The target is the bacterial protein ApaG.

Target sequence: MKKTDKIKVKAVTSYIAAQSDPAHHKFVWSYDITITNEGSEIVQLLHRYWRITDMTGKVEEVHGAGVVGLQPLIKPGREFTYTSYCQLTTPQGTMEGHYEIQNLEEEHFSVAIPKFILSAPSSITKTFRSRLH

Starting minibinder: MSDSWLFDFILERLEEQLEEKLEEFEEEGDDEEELEQYVRFFKNRYERARYAKENGLSLKFLI

All structures and effects on binding described here were computed, and none was measured.

Round 1, with the starting binder as the parent sequence, changed glutamate 33 to arginine, glutamate 34 to arginine and isoleucine 63 to leucine. The glutamates had formed salt bridges with the target's Lys75 and Arg78, respectively, while Ile63 lay against its Trp50 and Val62. The variant ranked lower and was dropped. Leu63 reached the target's Tyr31, Ile52 and Cys86, but both arginines now sat near positive charges, so repulsion was the likely problem.

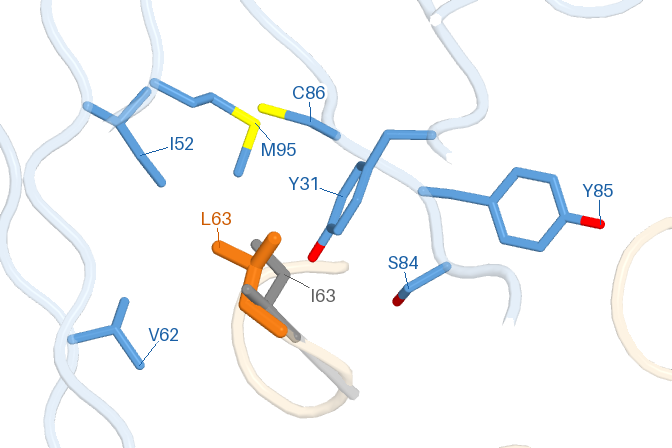
Isoleucine 63 to leucine near target Tyr31, Ile52, Val62 and Cys86, with the old side chain gray, the new one orange and target residues blue. Dashes in these pictures mark polar contacts in a single prediction; some don't hold up in repeat predictions, and the text doesn't count them.

Round 2 combined arginine 13 to glutamate with isoleucine 63 to glutamine. Arg13 had only grazed the target's Tyr85, and Ile63 had covered its Trp50 and Val62. The calculation disfavored the pair. Gln63 hydrogen-bonded to the target's Tyr85 backbone, but binder Gln17 and Tyr38 lost their bonds to target Thr83 and Thr81. Those distant losses may have contributed, though neither mutation could be blamed alone.

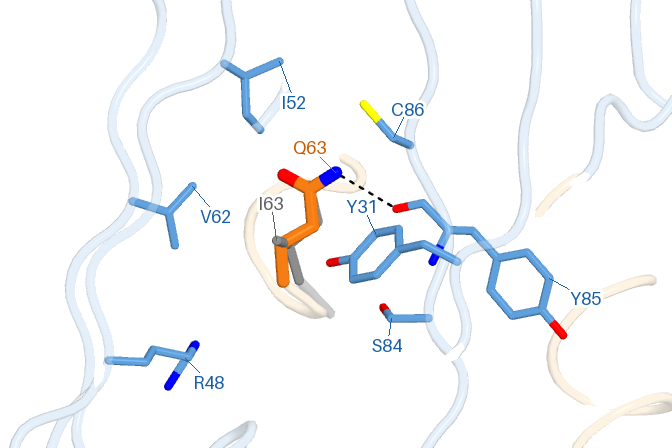
Isoleucine 63 to glutamine, with target Arg48, Val62 and Tyr85.

Round 3 changed tryptophan 5 to glutamate, phenylalanine 9 to tryptophan and phenylalanine 41 to tyrosine. On the target, Trp5 had brushed Gln19, Phe9 had rested on Ile16, Gln19 and Tyr85, and Phe41 had nestled among Val67, Leu70, Phe80 and Tyr82. Binding was predicted to suffer badly. Trp9 kept the same partners, whereas Tyr41 bonded to the target's Thr83 backbone and left Val67, Leu70 and Phe80. Its hydroxyl may have drawn the ring out of that greasy patch.

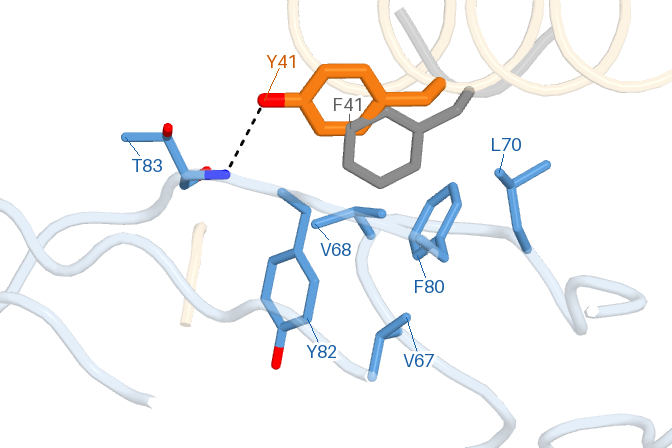
Phenylalanine 41 to tyrosine among target Val67, Leu70, Phe80, Tyr82 and Thr83.

In round 4, the mutations were leucine 6 to glutamate and asparagine 44 to methionine. Leu6 had sat against the target's Gln19 and Val28, and Asn44 had skimmed its Val68. This design ranked far below the parent sequence. No reliable bound arrangement emerged, so new contacts could not be read. Burying a charge against valine would be costly, but Met44 could also have been responsible.

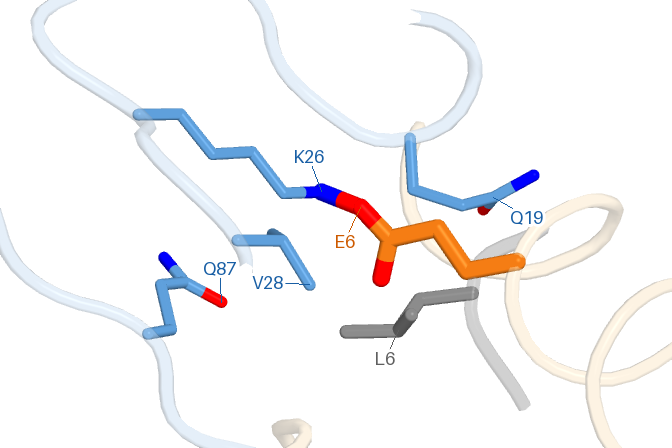
Leucine 6 to glutamate, with target Gln19, Lys26 and Val28.

Round 5 tried phenylalanine 9 to tyrosine, arginine 13 to glutamine and arginine 45 to asparagine. Phe9 had contacted the target's Ile16, Gln19 and Tyr85, Arg13 had hardly reached its Tyr85, and Arg45 had hydrogen-bonded to its Ser84. Predicted binding was essentially unchanged, and the parent sequence stayed. Tyr9 preserved the ring's contacts, and Asn45 leaned on target Val68 instead. The bond to Ser84 seemed dispensable, as did that from binder Gln17 to target Thr83, which also vanished.

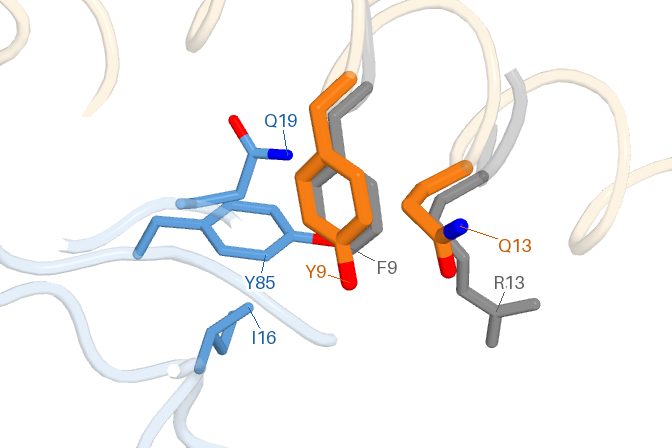
Phenylalanine 9 to tyrosine and arginine 13 to glutamine, beside target Ile16, Gln19 and Tyr85.

Round 6 brought glutamate 34 to arginine, glutamine 37 to methionine and lysine 60 to arginine. Glu34 and Lys60 had paired with the target's Arg78 and Glu60, while Gln37 had touched its Pro72 and bonded to its Leu73 backbone. The set was disfavored by the calculation. Arg60 kept its salt bridge, but Met37 could not make the backbone bond, and Arg34 again faced target Arg78. Either could have outweighed the new contacts, which included Met37 against target Phe80.

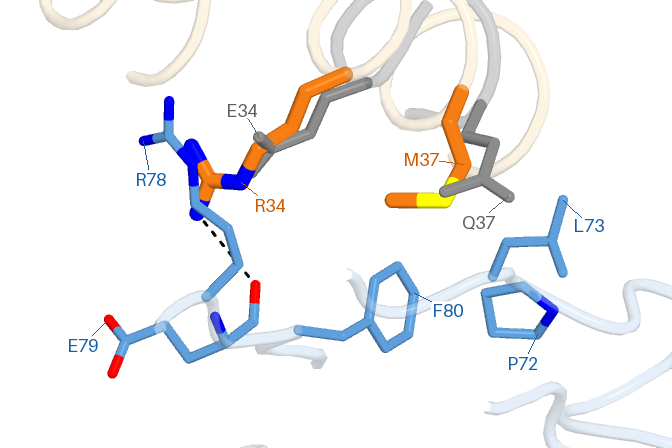
Glutamine 37 to methionine and glutamate 34 to arginine, near target Pro72, Leu73, Arg78 and Phe80.

Round 7 changed isoleucine 10 to leucine, aspartate 30 to tyrosine and glutamate 33 to glutamine. Ile10 had rested on the target's Tyr85, and the two acids had paired with its Arg78 and Lys75. The mutations were predicted to impair binding severely. Leu10 stayed on Tyr85, Tyr30 found no lasting partner, and Gln33 held Lys75 by a neutral hydrogen bond. Removing negative charge opposite this basic patch was a plausible cause.

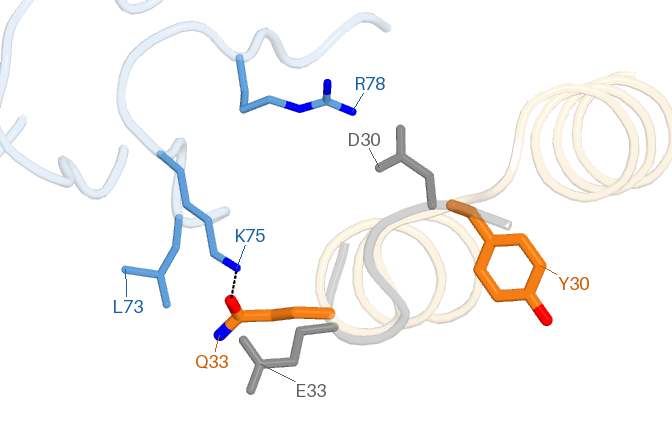
Glutamate 33 to glutamine and aspartate 30 to tyrosine, with target Lys75 and Arg78.

Round 8 paired glutamate 34 to tryptophan with tyrosine 38 to phenylalanine. Glu34 had bridged to the target's Arg78, and Tyr38 had lain on its Phe80 while bonding to its Thr81 backbone. The result ranked lower. Trp34 spread over target Ile74, Arg78 and Glu79, and Phe38 remained on Phe80 without the bonding hydroxyl. Extra surface contact apparently did not repay the lost polar interactions.

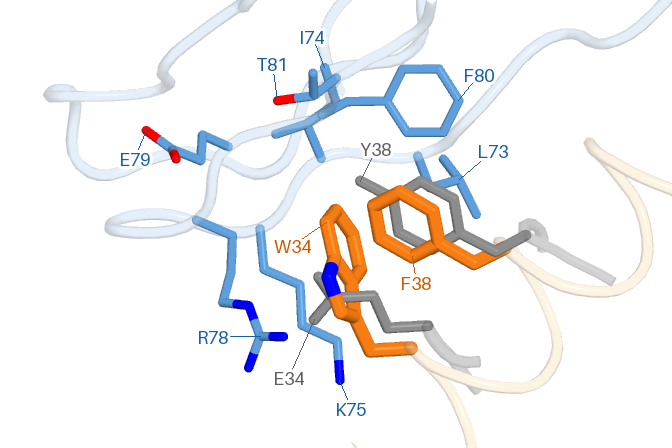
Glutamate 34 to tryptophan and tyrosine 38 to phenylalanine, with target Ile74, Arg78, Phe80 and Thr81.

In round 9 came phenylalanine 41 to histidine, arginine 45 to tyrosine and arginine 48 to phenylalanine. Phe41 had occupied the target's hydrophobic patch around Val67 and Tyr82, while the arginines had met its Ser84 and Val68, respectively. The calculation strongly disfavored this combination. His41 lost target Val67, neither of the other new rings engaged appreciably, and binder Phe9 slipped off target Tyr85. As in round 3, a more polar ring at 41 may have suited the patch poorly.

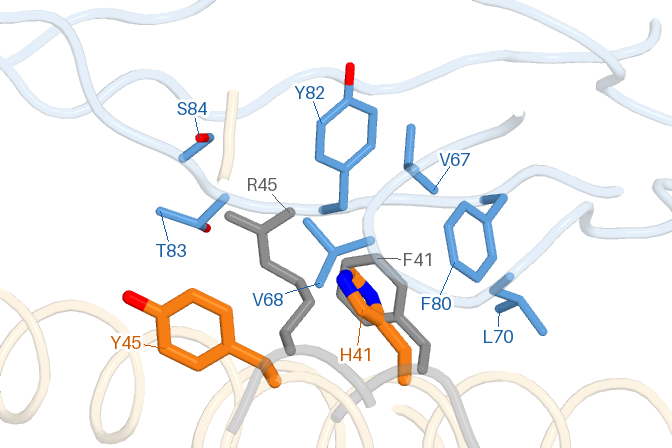
Phenylalanine 41 to histidine and arginine 45 to tyrosine, near target Val67, Val68, Tyr82 and Ser84.

Round 10 changed tyrosine 38 to histidine and tyrosine 51 to glutamate. Tyr38 had engaged the target's Phe80 and Thr81 backbone, whereas Tyr51 had no regular contact with the target. The variant fell far down the ranking. His38 still touched Phe80 but lacked the backbone bond, probably because it was too short. Glu51 made no contact either, so any effect it had, perhaps on the binder's own fold, was not visible at the interface.

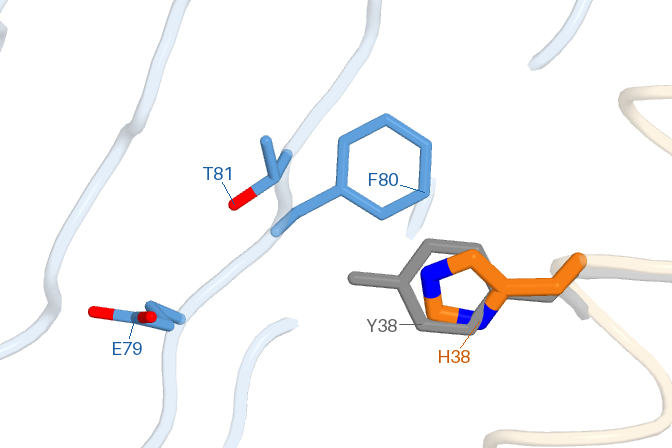
Tyrosine 38 to histidine beside target Glu79, Phe80 and Thr81.

Round 11 introduced glutamate 33 to arginine, glutamate 34 to valine and asparagine 44 to leucine. The glutamates had paired with the target's Lys75 and Arg78, and Asn44 had lightly touched its Val68. A large loss of binding was predicted. Leu44 settled against target Gly69 and Leu70, but Arg33 and Val34 had no stable partners. The missing salt bridges offered the simplest explanation, although Leu44 was not cleared.

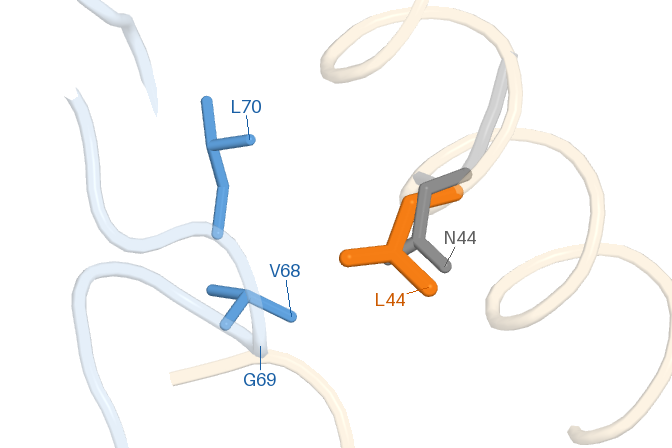
Asparagine 44 to leucine, with target Val68, Gly69 and Leu70.

Round 12 tested glutamine 17 to lysine and glutamate 36 to alanine. Gln17 had hydrogen-bonded to the target's Thr83, and Glu36 had made no consistent contact. The pair ranked below the parent sequence. Lys17 scarcely reached Thr83, and Ala36 touched nothing on the target. Since round 5 had shed the same bond without penalty, the shift toward positive charge may have mattered more.

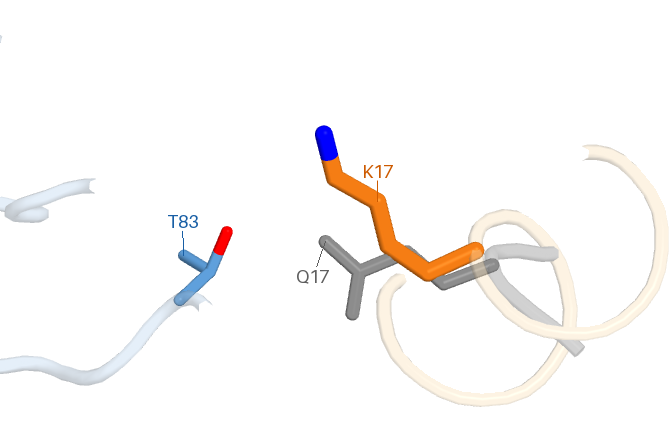
Glutamine 17 to lysine next to target Thr83.

Round 13 changed serine 2 to asparagine, aspartate 30 to glutamate and isoleucine 63 to valine. Ser2 had grazed the target's Lys26, Asp30 had paired with its Arg78, and Ile63 had lain on its Trp50 and Val62. The calculation had no real preference, so the parent sequence was retained. Asn2 and Val63 reproduced the old contacts. Glu30 kept the charge but lost the salt bridge, suggesting that this particular pairing was optional.

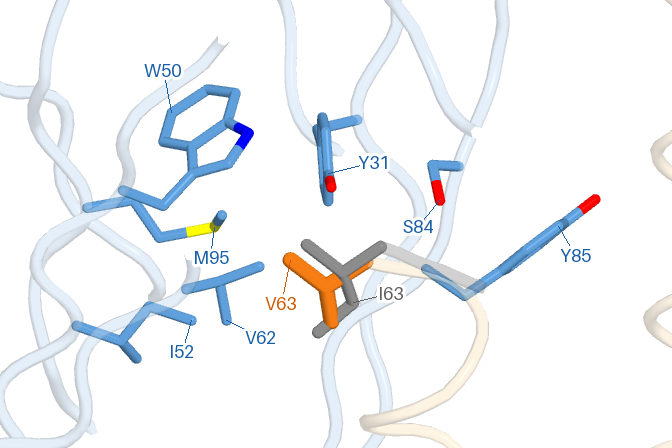
Isoleucine 63 to valine, with target Trp50, Ile52 and Val62.

Round 14 combined arginine 13 to glutamine, asparagine 44 to alanine and arginine 48 to lysine. Arg13 and Asn44 had been marginal contacts of the target's Tyr85 and Val68, and Arg48 had rested on that valine. These mutations were predicted to impair binding. The new residues behaved much like the old, but binder Gln17 and Arg45 lost their bonds to target Thr83 and Ser84. Round 5 had tolerated those losses along with Gln13, so the contacts left the drop unexplained.

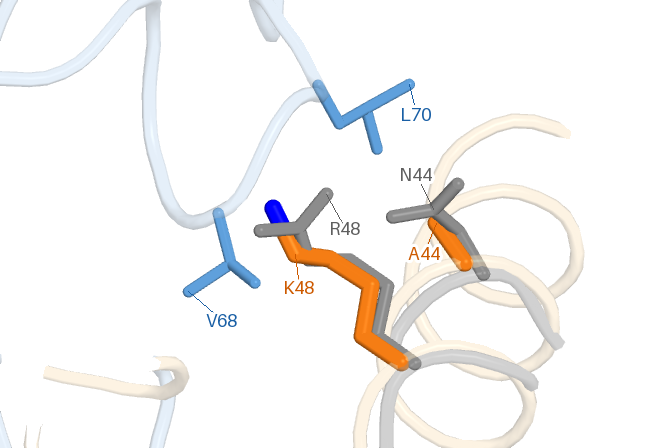
Arginine 48 to lysine and asparagine 44 to alanine, near target Val68 and Leu70.

In round 15, the mutations were arginine 45 to glutamate, arginine 48 to tyrosine and isoleucine 63 to arginine. The old residues had met the target at Ser84, at Val68, and at Trp50 and Val62, respectively. The design was disfavored. Glu45 and Tyr48 both leaned on Val68, while Arg63 moved to target Ile52, Tyr85 and Cys86 and bridged to its Glu60. Charges beside nonpolar residues may have cost more than that salt bridge returned.

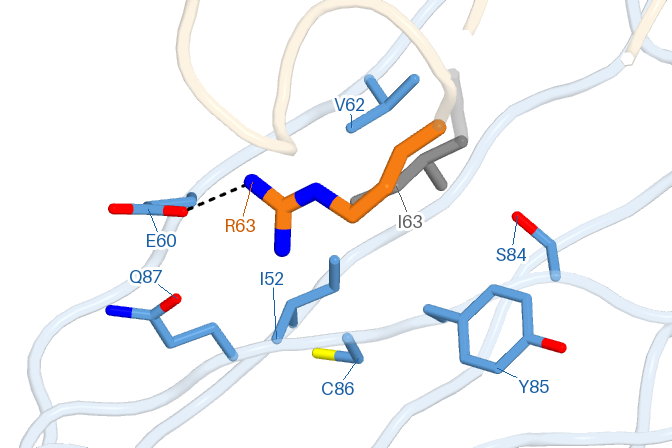
Isoleucine 63 to arginine among target Ile52, Glu60, Tyr85 and Cys86.

Round 16 changed aspartate 30 to glutamate and leucine 59 to isoleucine. Asp30 had paired with the target's Arg78, and Leu59 had stretched along its Tyr85, Cys86 and Gln87. The ranking hardly moved, and neither mutation was kept. Glu30 held the salt bridge this time, and Ile59 retained only Tyr85, which was apparently enough.

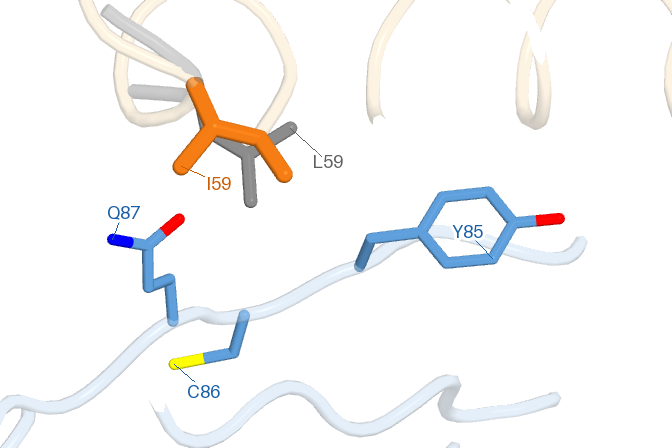
Leucine 59 to isoleucine, with target Tyr85, Cys86 and Gln87.

Round 17 tried methionine 1 to glutamine, tryptophan 5 to proline and isoleucine 63 to glutamine. Met1 had no persistent partner, Trp5 had brushed the target's Gln19, and Ile63 had contacted its Trp50 and Val62. The set was predicted to improve binding and became the new parent sequence. Gln63 bonded to the target's Tyr85 backbone, and the backbone of binder Leu6 gained a bond to target Gln19. Proline often suits a helix's first turn and may have helped position Leu6. Gln63 had also appeared in the lower-ranked round 2, so it could not simply be given the credit.

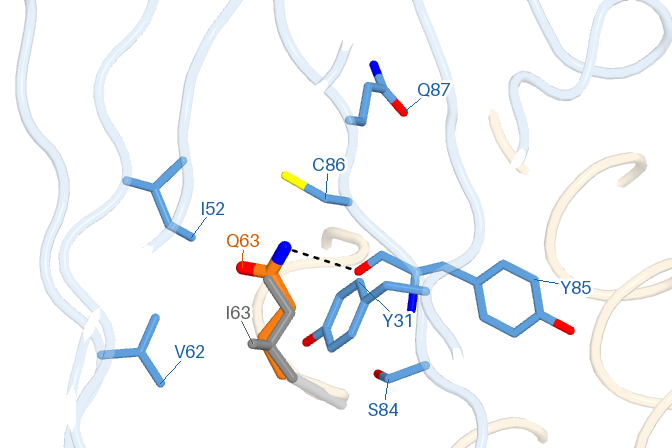
Isoleucine 63 to glutamine beside target Val62, Ser84 and Tyr85.

Round 18 made leucine 6 to phenylalanine and isoleucine 10 to aspartate. Leu6 had engaged the target's Gln19 and Val28, and Ile10 its Tyr85. The variant ranked much lower and was discarded. Phe6 traded Val28 for Tyr85, which Asp10 now hardly reached. A short, charged side chain was probably a poor cover for that aromatic ring, and the bulkier Phe6 may have added to the trouble.

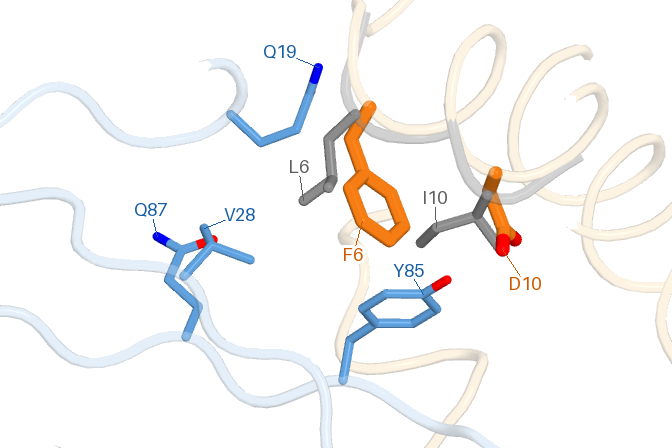
Leucine 6 to phenylalanine and isoleucine 10 to aspartate, with target Gln19, Val28 and Tyr85.

Round 19 changed arginine 45 to methionine and arginine 48 to glycine. Arg45 had hydrogen-bonded to the target's Ser84, and Arg48 had rested on its Val68. The calculation favored the pair, and both were carried forward. Met45 lay against Val68 and Ser84, while Gly48 made no lasting contact. Binder Phe41 shifted from target Leu70 to Val68, and binder Asn44 moved its hydrogen bond from the target's Gly69 backbone to that of Val68. A flexible nonpolar chain with more room beside it plausibly fitted the valine better, though the two mutations were never separated.

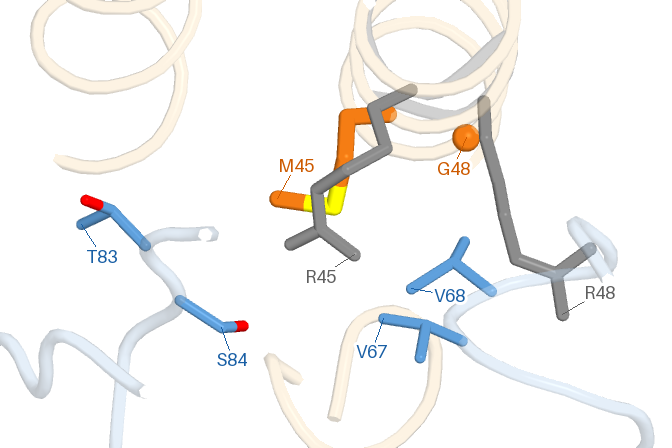
Arginine 45 to methionine and arginine 48 to glycine, near target Val68 and Ser84.

The best design overall came from round 19, with Gln1, Pro5, Met45, Gly48 and Gln63. It ranked higher than the start, and its interface was predicted with confidence.

Final sequence: QSDSPLFDFILERLEEQLEEKLEEFEEEGDDEEELEQYVRFFKNMYEGARYAKENGLSLKFLQ

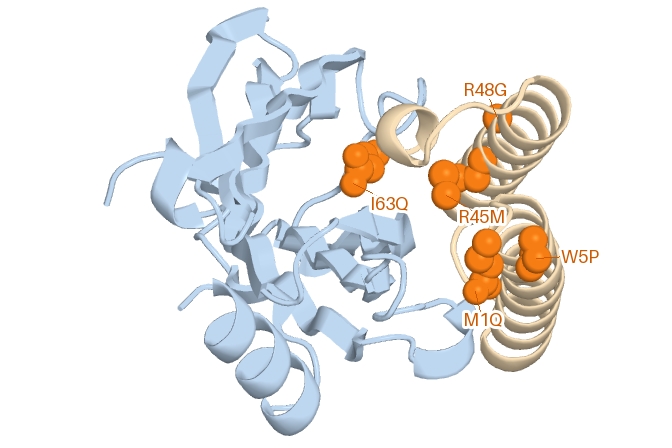
The whole final complex, with the target pale blue, the binder pale orange and side chains that differ from the start as orange spheres.

The predictions favored a binder that covered the target's nonpolar surfaces with well-fitting hydrophobic side chains, although every round combined mutations and single positions could be judged only by inference. On the first helix, that meant Leu6 against target Val28, phenylalanine or tyrosine at 9 against target Ile16, and an aliphatic residue at 10 on target Tyr85, which leucine or isoleucine at 59 also covered. On the second, it meant Phe41 among target Val67, Val68, Phe80 and Tyr82, and Met45 on Val68 with little bulk at 48.

The favored polar contacts were binder acids at 30, 31, 33 and 34 facing the target's Lys75 and Arg78, and hydrogen bonds from binder Gln37, Tyr38 and Asn44 to the target backbone at Leu73, Thr81 and Val68. At the tail, the backbones of binder residues 62 and 63 bonded to target Ser84 and Arg48, with isoleucine, valine or glutamine all workable at 63.

The calculation disfavored designs that neutralized or reversed the acids at 33 and 34, put acids at 6 or 10, or placed more polar rings at 41. Designs that replaced Tyr38 or Asn44, or set aromatic rings at 48, also ranked lower.